A minibinder against an Actinomycetes glutaredoxin family protein

The starting design was an 81-residue minibinder with three helices and many charged side chains. Modelling could not place it reliably anywhere on its target, a glutaredoxin family protein from Actinomycetes.

Starting design: SDEEEELERRYYRKALRILRRRIDELIERGETDHDLIEYEVFRRIERMFERNGVRSMRMKRRIMKRGLREFKREIRRRFGQ

Target: MGLFARKRSAAAGPRITVIDRTGCHLCDQAVAVVDDVARRAGVDWERVDVDSSPELLHKYADLVPVVLVDGREIAHWTVTGKALTSALARGRSWRARYNI

The predicted pose of the binder on its target:
């Protein structure tokens, strides 16, 4: 699989993380918003089960769904497409990539 | 210098067309958040670089820096600031 250690991105992980729980109605709604925005913005995202780690459970159990952008919580329980898109824009990621 | 300068001018022209068209599109949709407009514009320019195999970071940086100045000028013109 060779050497794709090329500097495609130092932050190789997805920009958006949804911390959710199976069977959570609000979580399904948040995922729908995230999927739509991420697809249109061309960014990767991931789901993480809050019950998969004691640390996540300790931090987020009563807050799911939690939406993180670039590792920072931007919303919990509900998220709007506007809030998510603004958070992606505030990430300054494109300016930083070009040292501007 | 030579061929690099011509190539840079060519891609800057493409970037400028993208910038102006995308700003128009977003404003017509009622978008007023300048940071979001900026993100959407420059994301699309990045995709143009990818489609055309533009890999030189020096060239891309110069185009983007110049594009950002033009973006700010256009936003000021369109929003009165």
């Amino acid at each position: 699989m060779g050497l794709f250690a090329r500097k495609r991105s130092a932050a190789a992980g997805p920009r958006i993380t949804v911390i959710d729980r199976t069977g959570c109605h609000l979580c399904d709604q948040a995922v729908a918003v995230v999927d739509d925005v991420a697809r249109r913005a061309g960014v990767d995202w991931e789901r993480v089960d809050v019950d998969s780690s004691p640390e996540l459970l300790h931090k987020y159990a009563d807050l799911v769904p939690v939406v993180l952008v670039d590792g920072r919580e931007i919303a919990h329980w509900t998220v709007t497409g506007k809030a998510l898109t603004s958070a992606l824009a505030r990430g300054r990621s494109w300016r930083a990539r070009y040292n501007i | 210098s030579d061929e690099e300068e011509e190539l840079e001018r060519r891609y800057y022209r493409k970037a400028l067309r993208i910038l102006r068209r995308r700003i128009d599109e977003l404003i017509e949709r009622g978008e007023t958040d300048h940071d979001l407009i900026e993100y959407e514009v420059f994301r699309r320019i990045e995709r143009m670089f990818e489609r055309n195999g533009v890999r030189s970071m020096r060239m891309k940086r110069r185009i983007m820096k110049r594009g950002l100045r033009e973006f700010k000028r256009e936003i000021r013109r369109r929003f009165g600031q």

All the structures and shifts in binding described here were computed, and none was measured. Each step altered the working design, meaning the best one found up to that point.

Step 1. Predicted affinity for the target after K60->M was essentially unchanged. This removed a positive charge from the binder's third helix, but neither version had a dependable pose from which to read contacts. The starting design remained the working design.

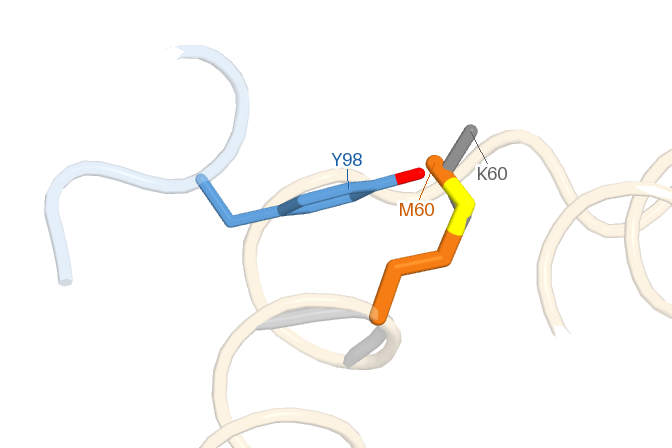
K60->M near target Y98, with the old binder laid onto the new pose, the old side chain in gray, the new one in orange and the target residue in blue. Dashes in these pictures mark polar contacts in a single prediction; the text goes by what most predictions agree on, which may be fewer bonds.

Step 2. For this binder, L36->I was computed to be binding-neutral. The isoleucine, in helix 2, rested against target S86, whereas the leucine version had no settled placement. That contact brought no clear advantage, and the change was dropped.

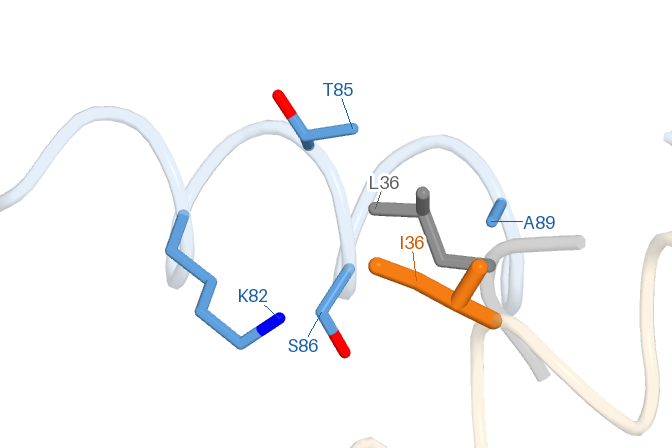
L36->I with target K82, T85, S86 and A89.

Step 3. The call for E38->Q, M48->W and M57->Y together was that predicted binding stayed flat. They neutralized an acid in helix 2 and put aromatic rings into helices 2 and 3, yet the binder still found no definite seat. None was kept.

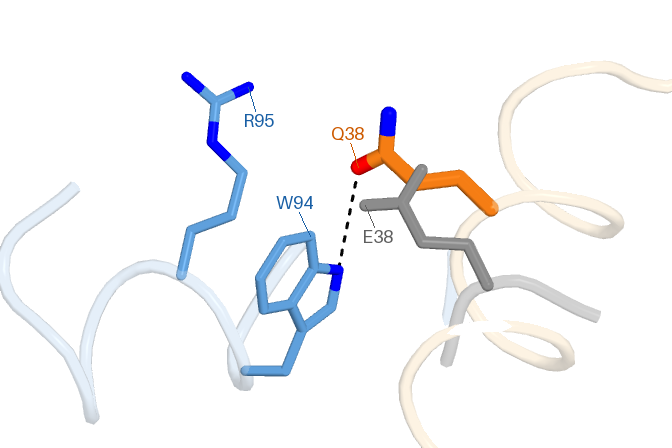
E38->Q with target W94 and R95.

Step 4. After D2->S, modelled affinity was about the same. The change took a negative charge off the start of helix 1, where the serine made no lasting contact with the target. The aspartate stayed.

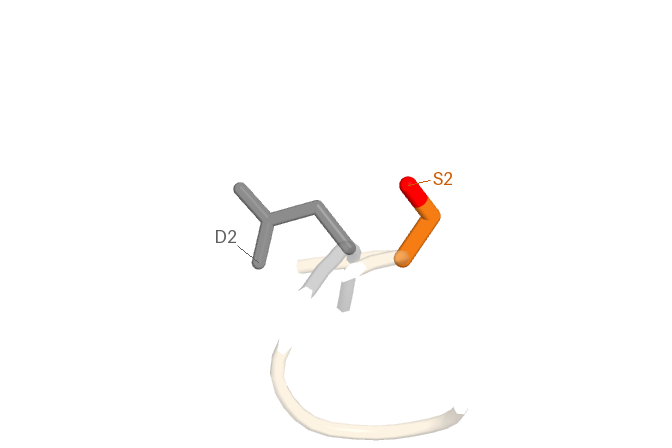
D2->S, with the old binder laid onto the new pose and no target residue near enough to draw.

Step 5. E31->D was predicted neither to help nor to hinder binding. It shortened an acidic side chain in the loop between the first two helices, and the pose was as uncertain afterward as before. The working design was still the original.

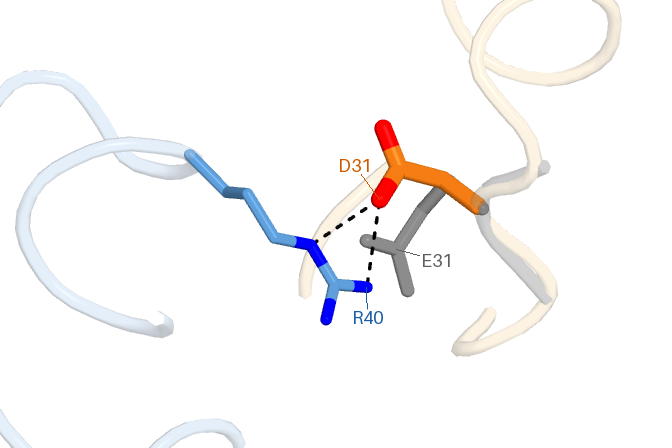
E31->D near target R40, with the old binder laid onto the new pose.

Step 6. For Y39->I, predicted binding was up by a large margin. The binder now took a defined position, with I39 in helix 2 nestled against target A41 and L88. A compact aliphatic side chain probably fitted this small nonpolar patch better than a bulky ring with a polar tip. This became the working design.

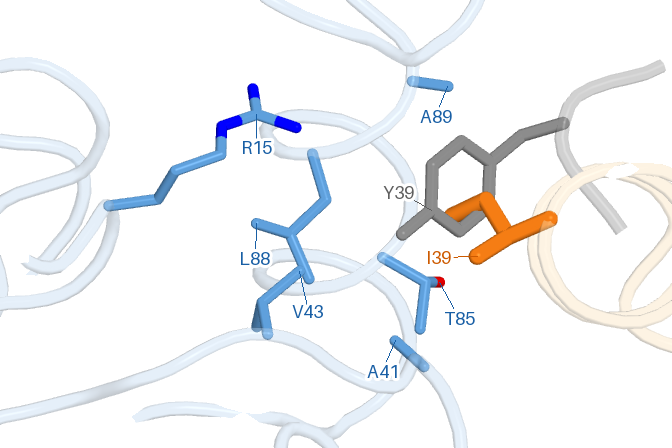
Y39->I among target residues including A41, V43, L88 and A89.

Step 7. With K60->M tried on this new background, computed affinity was reduced. Lysine and methionine both lay against target Y98. Elsewhere, binder D33 gained packing with target T85, binder L36 with target A41, and binder R43 gained a hydrogen bond to the A41 backbone, while binder E40 lost its salt bridge to target R40. This mixed exchange did not clearly explain the decline. K60 was retained.

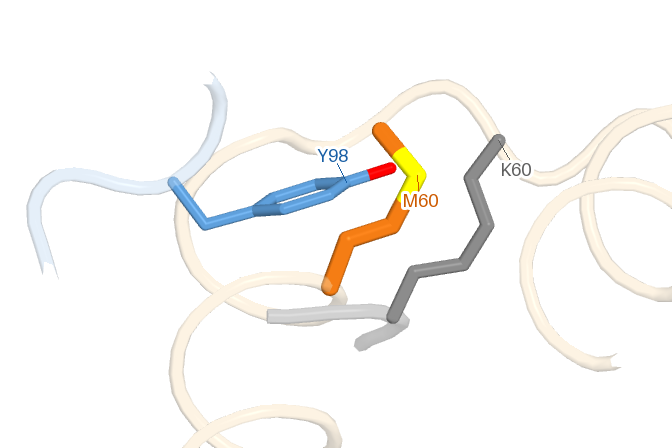
K60->M beside target Y98.

Step 8. R43->A was predicted to hinder binding severely. The arginine had reached from helix 2 to lie over target G42, whereas alanine only grazed target A41. Glycine leaves the backbone exposed, and covering it probably took a long side chain. New packing between binder E40 and target R40 did not compensate, and R43 stayed.

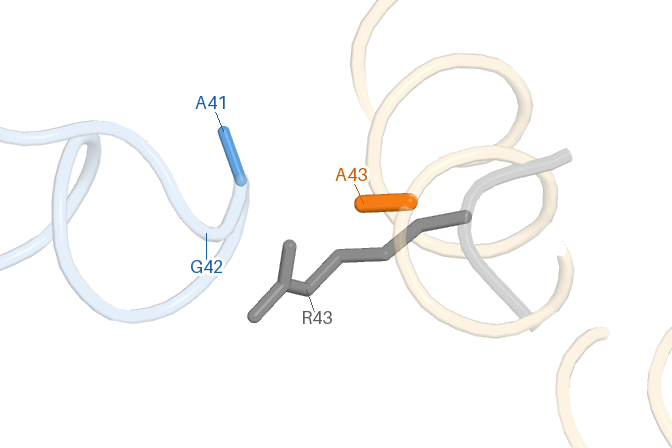
R43->A with target A41 and G42.

Step 9. The computed call for L36->F was that binding went sharply down. Leucine had fitted against target R40 and T85, but phenylalanine held no stable contact. The neighboring binder loop also let go: E31 lost its salt bridge to target R40, and D33 lost its salt bridge to target K82 and its hydrogen bond to target T85. The ring was probably too large for the space, and it was not kept.

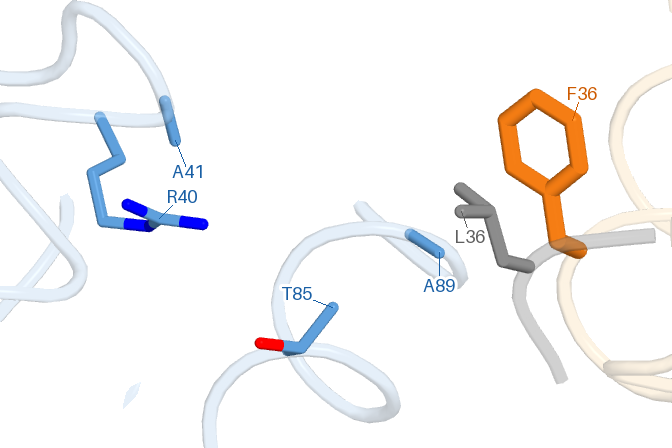
L36->F with target R40, A41, T85 and A89.

Step 10. Predicted affinity after D33->N, E40->R and R61->K was little changed. Binder N33 only brushed target R40 and T85, giving up the aspartate's bonds to K82 and T85. The binder's new R40 replaced a salt bridge to target R40 with a hydrogen bond to its backbone, and lay against target A41 and G42. Binder K61 still leaned on target Y98 but lacked the arginine's hydrogen bond to that backbone. Meanwhile, binder L36 picked up target A41, and binder D35 lost its links to target K82 and S86. Gains and losses may have cancelled, and the set was not adopted.

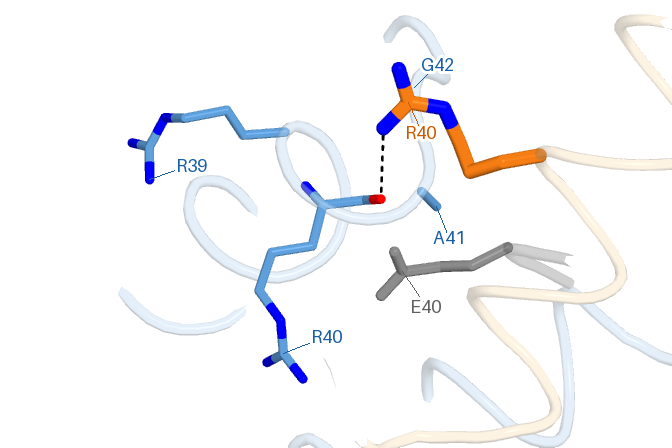
Binder E40->R with target R39, R40, A41 and G42.

Step 11. On its own, E40->R was predicted to help binding. Again the salt bridge to target R40 gave way to a hydrogen bond with its backbone, along with packing on target A41. Binder D33 settled against target T85, L36 reached target A41, and R43 bonded to the A41 backbone, although binder I39 came off A41 and R43 off target G42. Carbonyls left exposed at the end of a helix are good partners for arginine, which may explain why it outdid an apparently ideal charge pair. The result also suggested that one or both of its companions in step 10 had masked the benefit. The working design now carried I39 and R40.

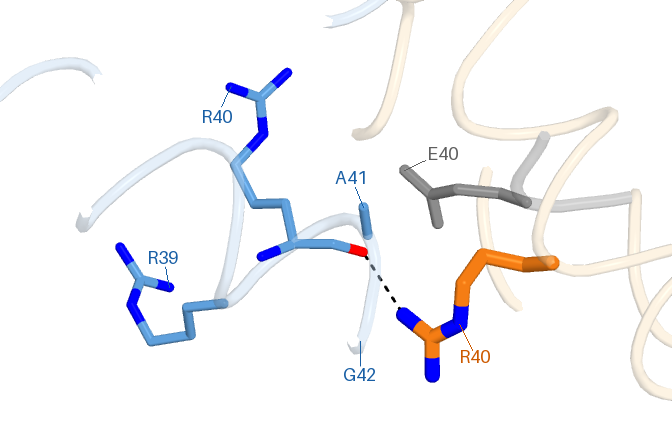
The single change E40->R in the binder, facing target R39, R40, A41 and G42.

Step 12. For R29->Q, modelled binding was flat. Neither side chain at this helix 1 position engaged the target consistently, so the charge seemed to matter little. The arginine was left in place.

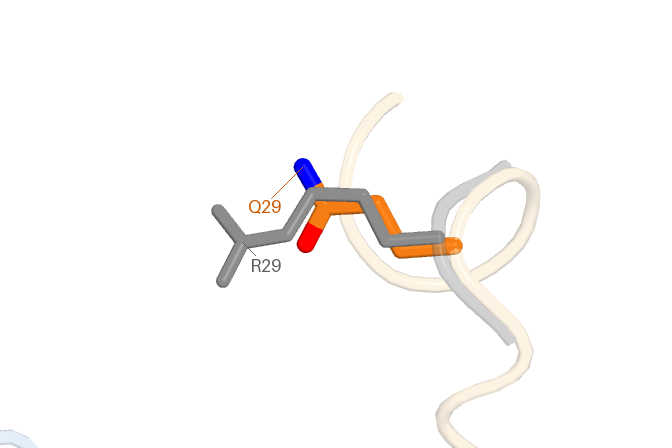
R29->Q, with no target residue close enough to draw.

Step 13. After L36->I, I39->K and R40->K in the binder, expected affinity was greatly reduced. The pose shifted. Position 36 lost its hold on target R40, A41 and T85, position 39 left target L88 and A89 for a glancing touch on W94, and position 40 lost its hydrogen bond and packing. Binder E31 and D33 also parted from target R40 and T85, respectively. Putting a charged lysine on the nonpolar patch was a plausible cause, but the three changes could not be separated. All were discarded.

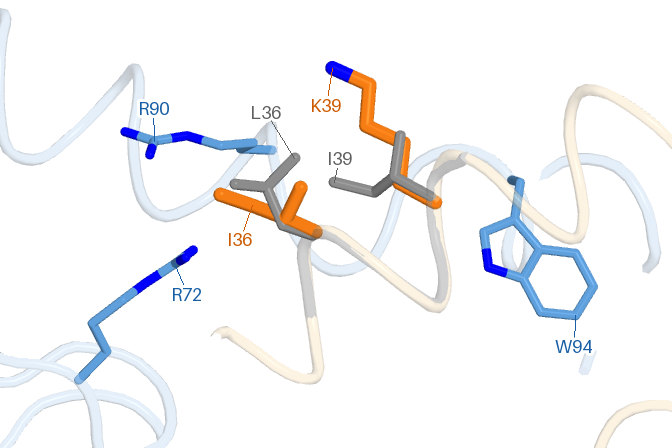
L36->I and I39->K with target R72, R90 and W94, the old binder laid onto the new pose.

Step 14. For this binder, F49->W came out neutral in the prediction. Both rings merely skimmed target Y98 from helix 2, so the extra bulk added no real packing. F49 remained.

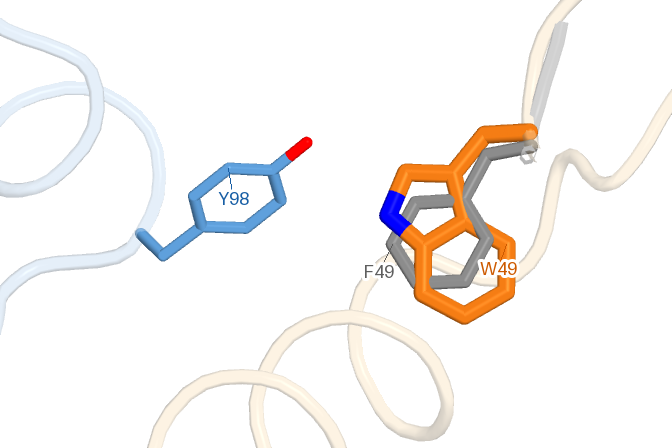
F49->W near target Y98.

Step 15. The call for E28->A was that computed binding held level. Neither glutamate nor alanine had a persistent partner on the target from this spot in helix 1. The working design stayed as it was.

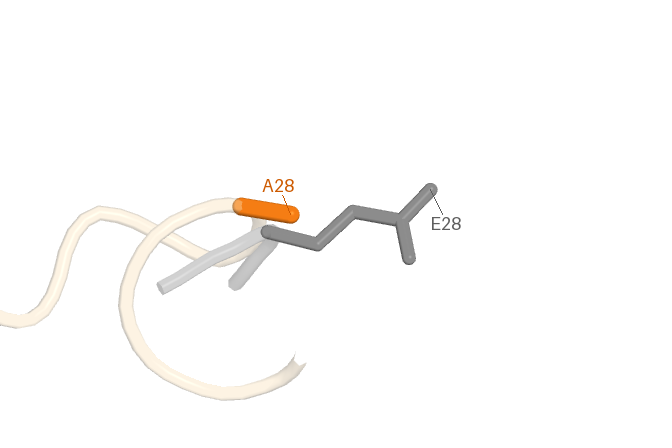
E28->A, with no target residue within drawing range.

Step 16. Predicted affinity after E46->D was effectively unchanged. From helix 2, either acid formed a salt bridge with target R97 and both hydrogen-bonded to and packed against target Y98. The site apparently tolerated a shorter reach when the carboxylate was preserved. E46 was kept.

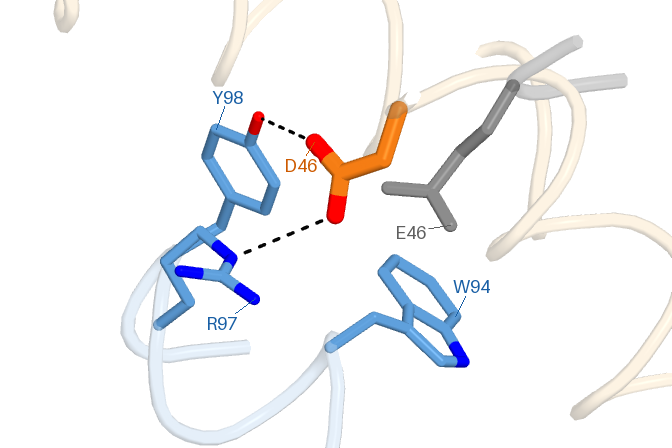
E46->D with target W94, R97 and Y98.

Step 17. Together, F42->V, R43->K and F49->L were predicted to hinder binding. All three lay in helix 2. Valine still met target W94, as phenylalanine had, the backbone hydrogen bond from position 43 moved from target A41 to G42, and leucine lost the faint contact with target Y98. A smaller surface against the tryptophan or the loss of arginine's broad hydrogen-bonding group could have contributed, but no change was isolated. None was carried forward.

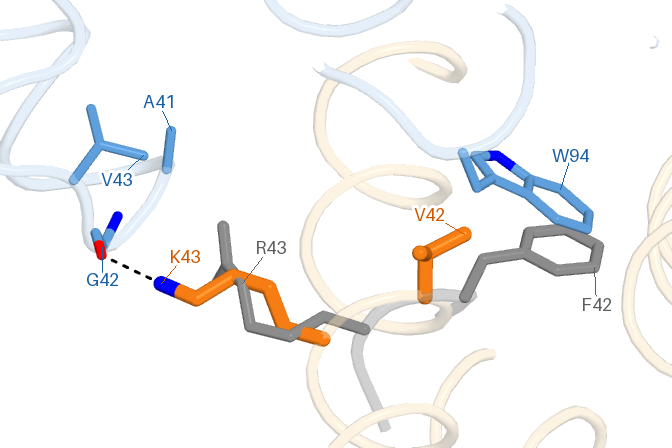
R43->K and F42->V with target A41, G42, V43 and W94.

Step 18. For I18->V, L36->I and R69->K, predicted binding was up. Positions 18 in helix 1 and 69 in helix 3 had no sustained contact with the target before or after. I36 met target R40, A41 and T85 just as leucine had, and binder K65 lost its packing against target I100. The contacts did not explain the gain, and no single change could be credited. All three entered the working design.

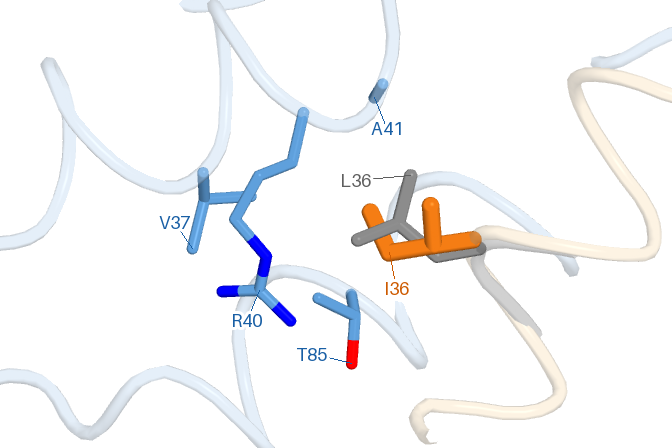
L36->I with target V37, R40, A41 and T85.

The design from step 18 was the best overall, carrying I18->V, L36->I, Y39->I, E40->R and R69->K. It was predicted to bind far better than the start, and its interface was modelled with confidence.

Final design: SDEEEELERRYYRKALRVLRRRIDELIERGETDHDIIEIRVFRRIERMFERNGVRSMRMKRRIMKRGLKEFKREIRRRFGQ

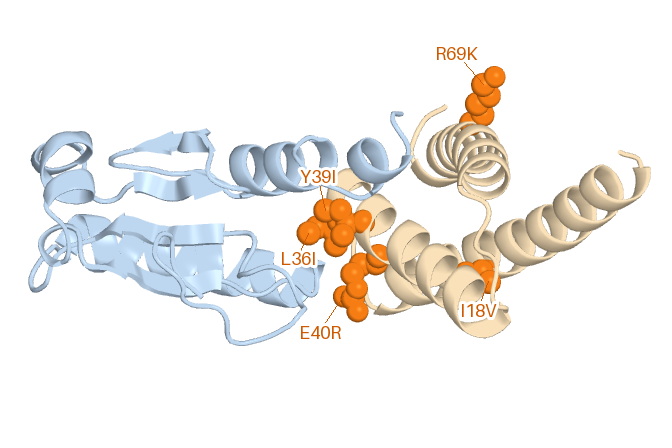
The final complex, with the target in pale blue, the binder in pale orange and the side chains that differ from the start as orange spheres.

Against this target, the predictions favored compact aliphatic side chains where helix 2 met the surface around target A41, T85, L88 and A89. Isoleucine at binder position 39 gave the largest gain, and either leucine or isoleucine suited position 36. Beside them, the predictions favored arginines at binder positions 40 and 43, long enough to hydrogen-bond to the target backbone from R40 to G42.

The rest of the modelled interface was less thoroughly probed. Target W94 and Y98 offered an aromatic surface, covered by binder F42 and the long side chains of M57, K60, R61, M64 and L68 in helix 3. Binder acids E31, D35, E38 and E46 paired with target R40, R90, R95 and R97, respectively, while binder D33 hydrogen-bonded to target T85. Either acid served at position 46.

In the binder, the predictions argued against an aromatic ring at 36 or 39, cutting R43 back to alanine, and methionine at 60 once the pose was established. Lysine at 39 and the trimming of F42 were also suspect, though each was tried only alongside other changes. Charge matching alone was not a sufficient guide to this arginine-rich surface: at binder position 40, the predictions preferred an arginine that reached the backbone to a glutamate that made a salt bridge.